Researcher: Which surface of the target does the binder cover? The target is a DUF3718 domain-containing protein from Vibrio, and the starting design is a three-helix minibinder.
Target sequence: MGKIIISLLFLTNLSHANEMVNEYKKLSSDFIVEYIKGSDNAKEIALKQLDVDPSDSAALLRLSISLDDKQCKNIKNYYLELGSENEIQDISRAIIQRRCHFK
Starting binder sequence: MRERRERVLERIEEAERLNRRGYRRARRGATEEERGVVRRFTRFSQRLIYEILYRYLVEEISVEELEDELDEINNLVFVLFFFFSS

This is the structural model for those sequences.
Amino acid sequence: MGKIIISLLFLTNLSHANEMVNEYKKLSSDFIVEYIKGSDNAKEIALKQLDVDPSDSAALLRLSISLDDKQCKNIKNYYLELGSENEIQDISRAIIQRRCHFK
Amino acid sequence: MRERRERVLERIEEAERLNRRGYRRARRGATEEERGVVRRFTRFSQRLIYEILYRYLVEEISVEELEDELDEINNLVFVLFFFFSS
């Protein structure tokens, strides 16, 4: 009884992790397609990835190139609190700075 | 064994080529203020490519895992390429 329960938990966790990885990969590929098309969906894909993991530097980079001028007011406080934890975050910050004319 | 090794080498060479092309494009499109972060990003992605190769060689990851990690790096290089191309 205990061995069966443990095995089911392991299989469930492994399957769930695999589904999350596949979903993330699909969103990342879809982002490129939507961005090239000039679609607002590109931004929504990046936001969805950030909803799952707010510390995802790759999703932050995808968001940064997707911003338009209208959204710059809304992102100002986030930009001011944005750190420098890795090279992906650094270039995301620089892109946001350029797009929104932040100092 | 040999087929997997050749597959891995091809994927590594592709990632290196994409990273170099992305750098050259981003450097042209970058302002002077942005030039440093572009260079640091390129060095970072190059380091990751070789770390992924090393982890495959010491059997920490599979060919499939190596390909997934390289695909992620390539995706980010494309993101920068498209931004600096616009």

Modeller: It covers a mostly helical face with a greasy middle and a charged rim. The target's F31, I32, Y35, I36, L61, I65, I88, I91 and I95 supply the grease. Its K25, R62, R98 and R99 bring positive charge, and E87 brings negative. The binder meets this face mainly with helices 2 and 3. On helix 2, F41 and F44 lie against I88, E34 pairs with R98, and R47 pairs with E87. On helix 3, L76, V79, L80, F82 and F83 cover the greasy middle, while D68 pairs with K25 and N75 hydrogen-bonds to R62 and to the backbone of S28. Both the structures and the verdicts here are computed estimates of interface quality; no experiment backs them.

Researcher: Start with the mutant carrying E72->F and L80->Y, both on helix 3. Is the effect on affinity positive, negative, or null?

Modeller: Negative, and by a large margin in the predictions, so the starting design remains the best design so far. E72 has only a slight contact with the target's Y24, whereas L80 sits against L61 and I91. The mutant's complex can't be placed reliably, so there are no new contacts to read. One possible factor is that tyrosine brings a polar hydroxyl to a spot where leucine meets only greasy residues. The pair was changed together, so neither substitution can be blamed alone.

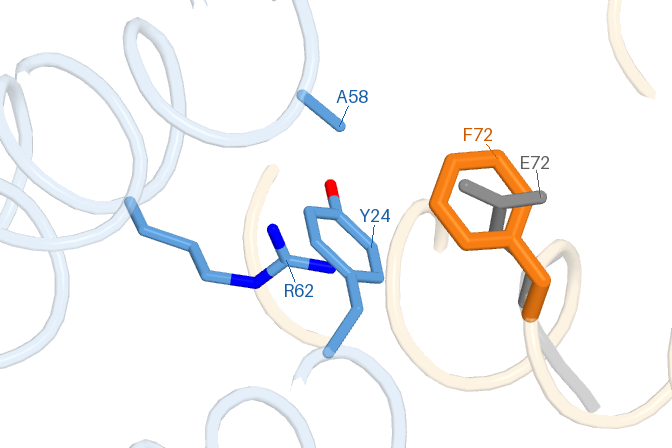
E72->F laid onto the earlier pose, near the target's Y24, A58 and R62; the old side chain is gray, the new one orange and the target's residues blue. These views use one predicted model apiece and draw its polar contacts as dashes; a bond that most other predictions lack is treated as absent in the text.

Researcher: Now E34->W on helix 2 with L80->F on helix 3. Is the pair tolerated without loss of affinity?

Modeller: No, predicted affinity drops, though less severely than in the previous mutant. The best design so far stays as it is. E34 holds a salt bridge with the target's R98; W34 instead lies against I95, R98 and R99. F80 keeps L61 but trades I91 for I95. Elsewhere, R40 takes over from R47 in pairing with E87, and G29 loses its backbone hydrogen bond to R98. A likely cost is charge: tryptophan can touch an arginine but can't neutralise it.

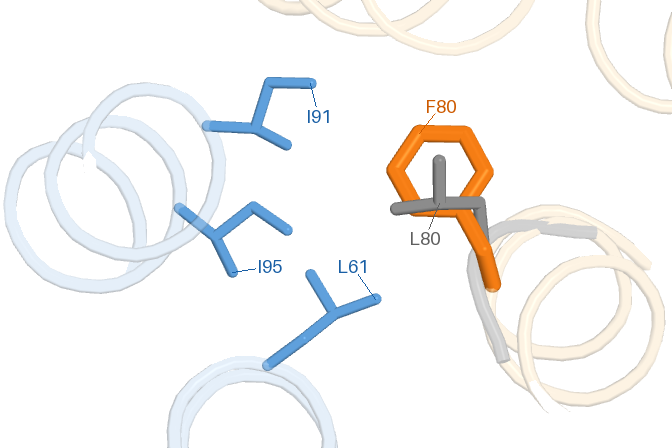
L80->F beside the target's L61, I91 and I95.

Researcher: Next are D68->Q, N75->Q and F83->W, all on helix 3. Compared with the best design so far, does this mutant improve binding?

Modeller: No, modelled binding declines sharply, and nothing is carried forward. D68 pairs with the target's K25, N75 makes its hydrogen bonds to R62 and the S28 backbone, and F83 rests on I65, I95, R98 and R99. No trustworthy pose comes back for the mutant, so the fate of those contacts is unknown. Glutamine at 68 is neutral, so it can't form a salt bridge with K25, which may be part of the problem. Three substitutions at once leave the shares unresolved.

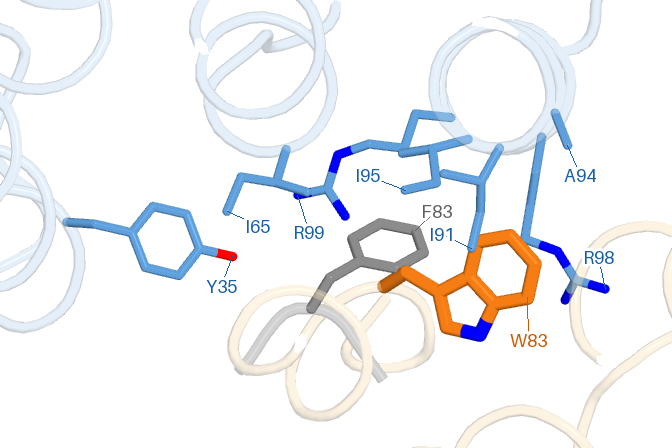
F83->W among the target's Y35, I65, I91, A94, I95, R98 and R99.

Researcher: Give me a call on G29->E, at the end of helix 1, with N75->S on helix 3: keep, cut, or indifferent?

Modeller: Cut; binding is predicted to be far worse, and the best design so far stands. G29 uses its backbone to hydrogen-bond the target's R98, while N75's side chain reaches R62 and the S28 backbone and also touches I32. The model gives no dependable placement for E29 or S75. Serine is polar like asparagine but shorter, so it may not span the same contacts. That is only an inference, and G29->E could matter as much.

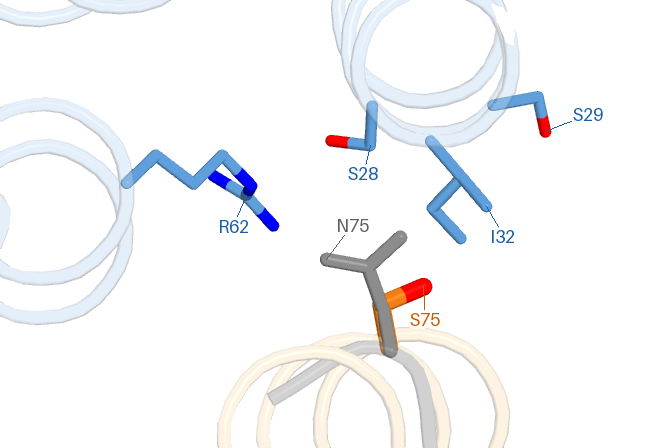
N75->S near the target's S28, S29, I32 and R62.

Researcher: I'm worried that A30->L, in the loop before helix 2, and F83->L, on helix 3, might wreck binding. Should I be?

Modeller: Yes, binding is predicted to worsen greatly, so both are dropped. A30 only grazes the target's R98. F83 does much more, covering I65 and I95 and reaching R98 and R99. The mutant's interface can't be modelled with confidence. Leucine is greasy but has no aromatic ring, and losing that ring is a plausible part of the cost. A30->L changes at the same time, so the cause stays open.

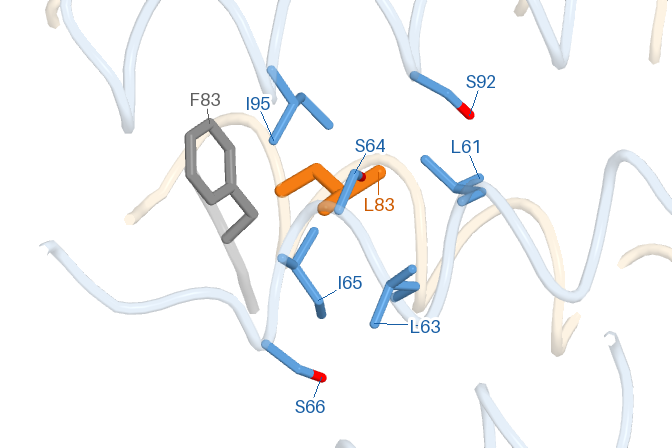
F83->L laid onto the earlier pose, near the target's L61, L63, S64, I65, S66, S92 and I95.

Researcher: T31->R in the same loop, with V79->I on helix 3. Is the effect on affinity positive, negative, or null?

Modeller: Positive, by prediction, and this mutant becomes the best design so far. V79 touches the target's F31, L61 and I65. I79 keeps F31 and I65, gives up L61, and adds I32, Y35 and R62. The slightly larger greasy side chain probably suits this greasy patch. R31 is less obviously helpful: it lies against R98, which carries the same charge. E72 also gains a hydrogen bond to Y24. The two substitutions arrive together, so the credit is shared.

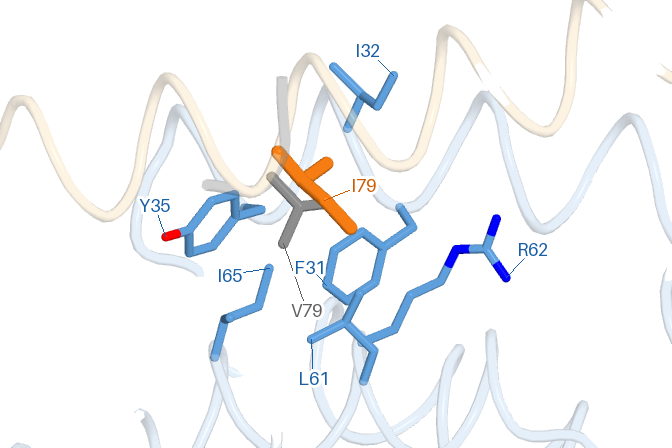
V79->I among the target's F31, I32, Y35, L61, R62 and I65.

Researcher: On that background, F82->Y and F83->Y, neighbours on helix 3. Are they tolerated without loss of affinity?

Modeller: Yes, and predicted affinity even improves, so both tyrosines are carried forward. Y82 keeps the contacts F82 had with the target's Y35 and I36. Y83 keeps I65, I95 and R99 but lets go of R98. E72 loses its hydrogen bond to Y24, so the contact list doesn't account for the gain. What can be said is that tyrosine preserves the aromatic ring while adding some polarity, which may suit these positions.

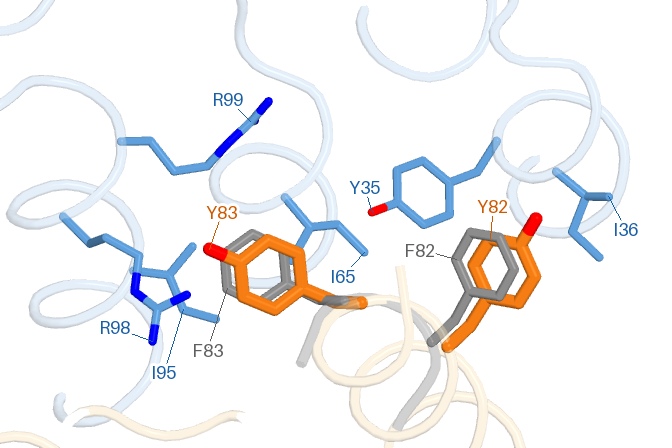
F82->Y and F83->Y beside the target's Y35, I36, I65, I95, R98 and R99.

Researcher: A30->V in the loop and E34->S on helix 2. Compared with the best design so far, does this mutant bind better?

Modeller: No, predicted binding falls a long way, and the best design so far is kept. A30 has only a light contact with the target's R98, but E34 forms a salt bridge with it. No reliable pose is available for V30 or S34. Serine carries no charge to pair with R98, which probably hurts, although A30->V can't be cleared of blame.

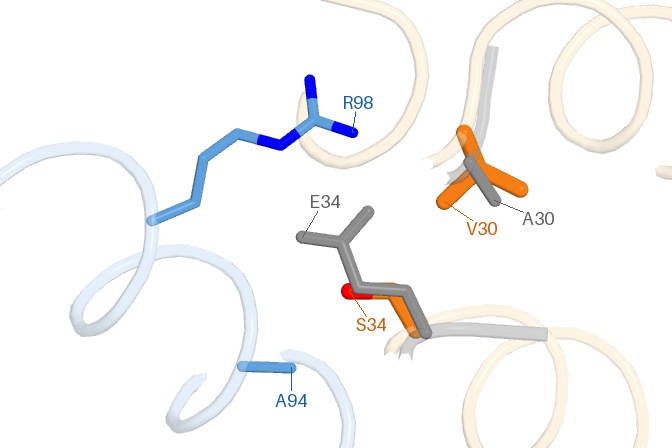
A30->V and E34->S laid onto the earlier pose, near the target's A94 and R98.

Researcher: Give me a call on D68->E with Y83->F, both on helix 3: keep, cut, or indifferent?

Modeller: Cut; modelled binding is far worse, and D68 and Y83 stay. The contacts don't explain why. E68 keeps the salt bridge with the target's K25 and lies against it as well. F83 holds I65, I95 and R99 and even regains R98. On paper nothing is lost at either site, so the size of the drop is a caution against judging a mutant by its contacts alone.

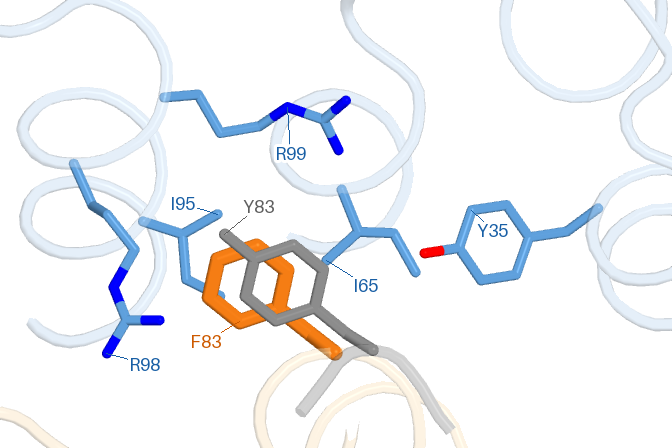
Y83->F near the target's Y35, I65, I95, R98 and R99.

Researcher: I'm worried that E34->F and V38->G on helix 2, plus D68->S on helix 3, might wreck binding. Should I be?

Modeller: Yes, the predicted loss is large, and all three are discarded. E34 pairs with the target's R98, D68 pairs with K25, and V38 just brushes I91. The mutant has no pose worth trusting. Two negative side chains facing positive residues are replaced by neutral ones, a likely contributor. Glycine at 38 may add to the trouble, but the mutant can't separate the three.

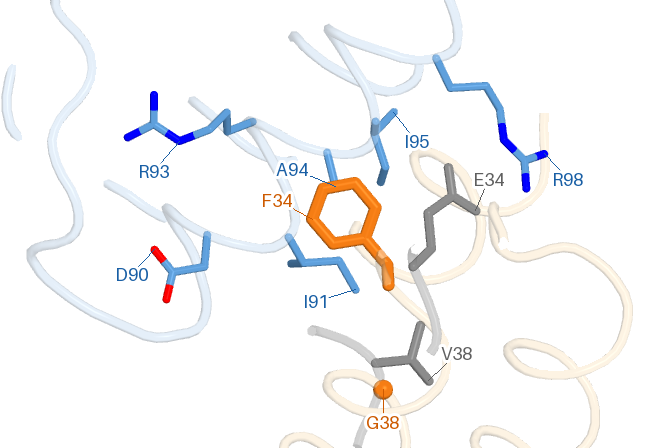
E34->F and V38->G laid onto the earlier pose, near the target's D90, I91, R93, A94, I95 and R98.

Researcher: E34->D and T42->N, both on helix 2. Is the effect on affinity positive, negative, or null?

Modeller: Null; the prediction is about level, so the best design so far doesn't change. D34 keeps the salt bridge with the target's R98, and position 42 has no lasting target contact before or after. Around them the contacts reshuffle: G29's backbone hydrogen bond to R98 goes, while R40 gains a salt bridge with E87. Aspartate has the same charge as glutamate, which fits the flat result.

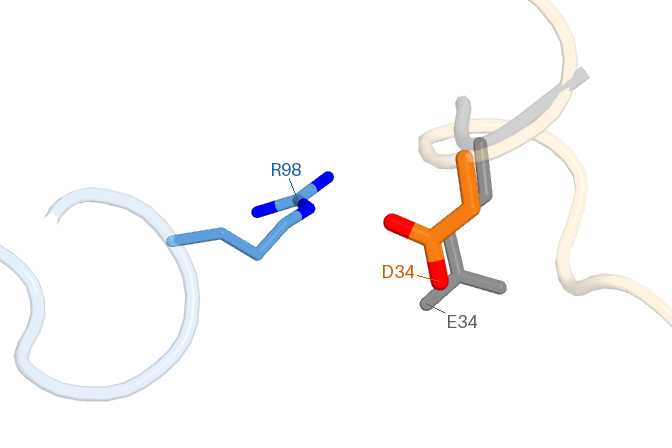
E34->D at the target's R98, with the old binder laid onto the new pose.

Researcher: F41->M and F44->I on helix 2, with F78->G on helix 3. Is this mutant tolerated without loss of affinity?

Modeller: No, much of the predicted affinity is lost, and the three phenylalanines stay. F41 covers the target's I88 and I91, F44 touches E87 and I88, and F78 lies against I32 and I36. The mutant's pose is too uncertain to show what replaces them. Glycine has no side chain to cover I32 and I36, so F78->G is a reasonable suspect, but it isn't tested separately from the other two.

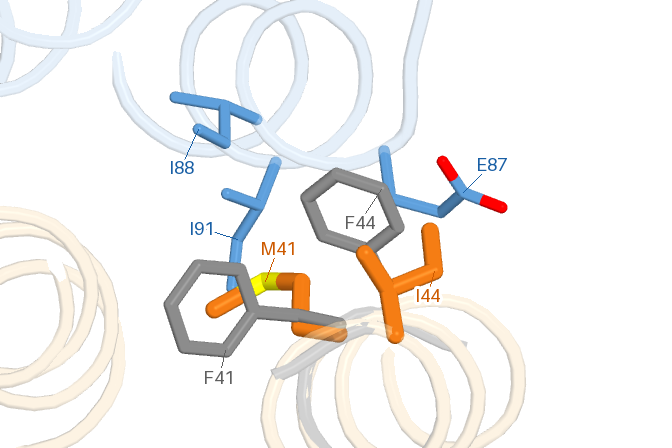
F41->M and F44->I laid onto the earlier pose, near the target's E87, I88 and I91.

Researcher: N75->Q and L76->F, adjacent on helix 3. Compared with the best design so far, is binding improved?

Modeller: No, binding is predicted to decline strongly, and N75 and L76 are retained. Locally the mutant looks healthy: Q75 still hydrogen-bonds to the target's R62 and the S28 backbone, and F76 keeps A58 and L61 while adding I88. The losses are nearby, where I79 leaves F31, L80 leaves L61 and Y83 leaves R99. The bulkier side chains may disturb their neighbours, though these contacts alone don't settle it.

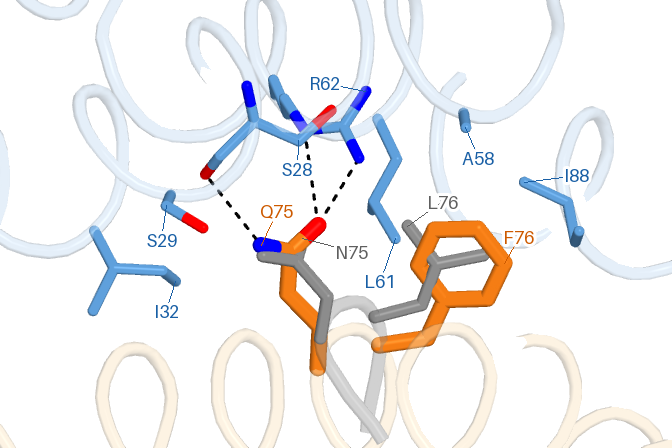
N75->Q and L76->F among the target's S28, S29, I32, A58, L61, R62 and I88.

Researcher: Give me a call on E34->D, F44->A and L57->E, all on helix 2: keep, cut, or indifferent?

Modeller: Keep; predicted binding improves, and this mutant becomes the best design so far. D34 holds the salt bridge with the target's R98. A44 keeps E87 but drops I88, and position 57 has no lasting target contact either way. The binder shifts in its pose: R40 gains a salt bridge with E87 and a contact with I91, and F41 adds L61. That new pairing of opposite charges may help. E34->D was flat alongside T42->N, so it is unlikely to explain the gain alone, but F44->A and L57->E can't be told apart.

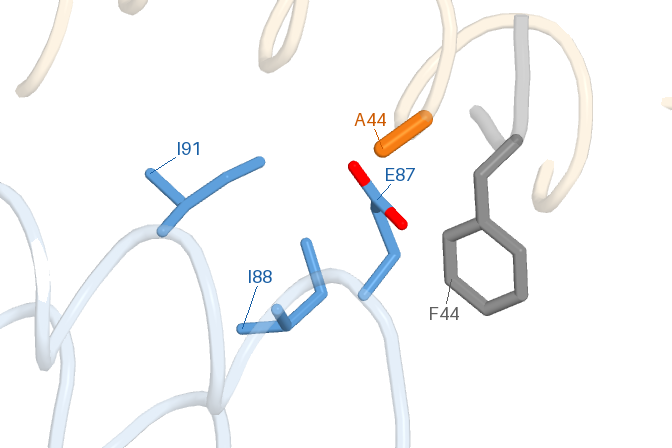
F44->A beside the target's E87, I88 and I91.

Researcher: I'm worried that D71->A, I79->Y and Y83->M, all on helix 3, might wreck binding. Should I be?

Modeller: Yes, binding is predicted to worsen severely, and the best design so far remains in place. D71 pairs with the target's K25, I79 covers F31, I32, Y35 and I65, and Y83 rests on I65 and I95. The model can't settle on a pose for the mutant. Alanine has no charge to offer K25, which is one plausible loss among three simultaneous changes.

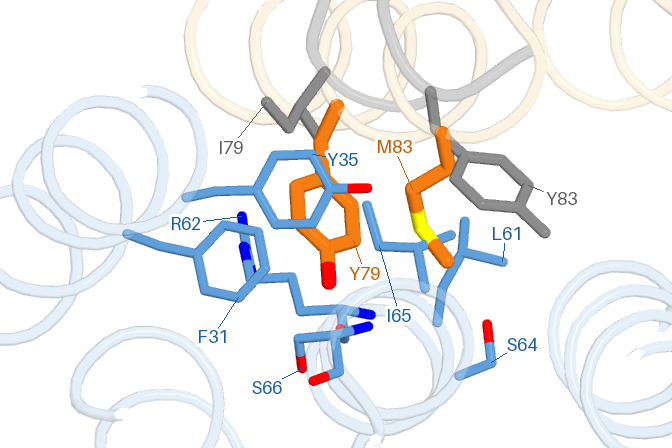
I79->Y and Y83->M laid onto the earlier pose, near the target's F31, Y35, L61, R62, S64, I65 and S66.

Researcher: A44->F on helix 2 with Y83->F on helix 3. Is the effect on affinity positive, negative, or null?

Modeller: Negative, with a large predicted drop, so A44 and Y83 are kept. Both new side chains actually gain contacts: F44 adds the target's I88, and F83 adds R99. But the pose shifts, and F41 loses L61, L48 loses I88 and L80 loses I65. A larger side chain at 44 may be what displaces the others, though Y83->F is changed too and could share the cost.

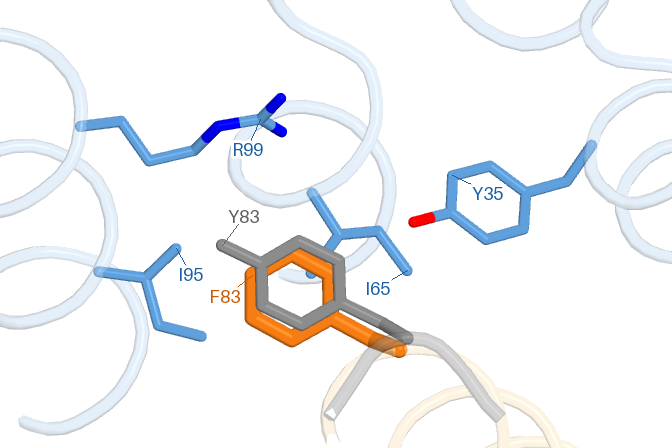
Y83->F near the target's Y35, I65, I95 and R99.

Researcher: E33->N at the start of helix 2, with Y82->E on helix 3. Is the pair tolerated without loss of affinity?

Modeller: No, predicted affinity is largely lost, and neither substitution is carried forward. E33 hydrogen-bonds to the target's R98 through its backbone and lies against it; N33 hardly meets it. Y82 covers Y35 and I36, while E82 keeps only a faint contact with Y35. Further along helix 3, D71 loses its salt bridge with K25. A charged glutamate is probably a poor partner for greasy I36, but the blame is shared with E33->N.

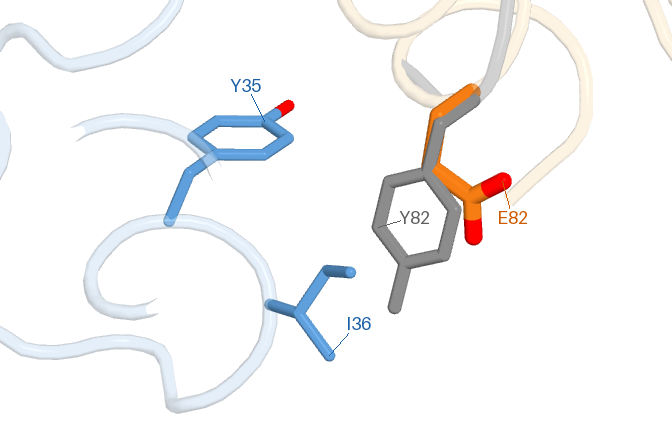
Y82->E beside the target's Y35 and I36.

Researcher: Which design finishes as the overall best, then?

Modeller: The one that brought in E34->D, F44->A and L57->E, on top of T31->R, V79->I, F82->Y and F83->Y. It is predicted to be far better than the starting design, with a confidently modelled interface.
Final binder sequence: MRERRERVLERIEEAERLNRRGYRRARRGAREEDRGVVRRFTRASQRLIYEILYRYEVEEISVEELEDELDEINNLVFILFYYFSS

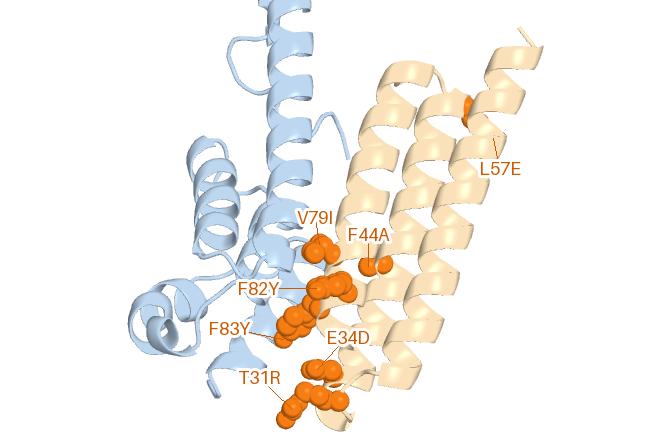
The whole final complex, with the target in pale blue, the binder in pale orange, and the side chains that differ from the start as orange spheres.

Researcher: What does this target want from a binder?

Modeller: The predictions favor a greasy, partly aromatic centre with acids placed opposite the target's positive residues. On helix 3, I79 covers F31, I32, Y35 and I65, with F78, L80, Y82 and Y83 around it. Position 83 looks demanding: tyrosine is the only replacement for phenylalanine that does well, while tryptophan, leucine and methionine all appear in failing mutants, as does going back to phenylalanine. At 80, both aromatic replacements sit in weaker mutants, so leucine is the safer choice.

At 34, keep an acid for R98: aspartate serves as well as glutamate, while tryptophan, serine and phenylalanine all come with losses. D68 and D71 face K25, and every mutant that changes either one does badly, even D68->E, which keeps the charge. N75 is best left alone too, since both serine and glutamine accompany large drops.

On helix 2, F41 covers L61, I88 and I91, and R40 answers E87. Position 44 seems to favor small alanine over bulk. What to avoid is neutral side chains opposite K25 or R98, charge against Y35 and I36, and extra size where the fit is already close. Most of these substitutions were tested in company, so these are leanings rather than rules.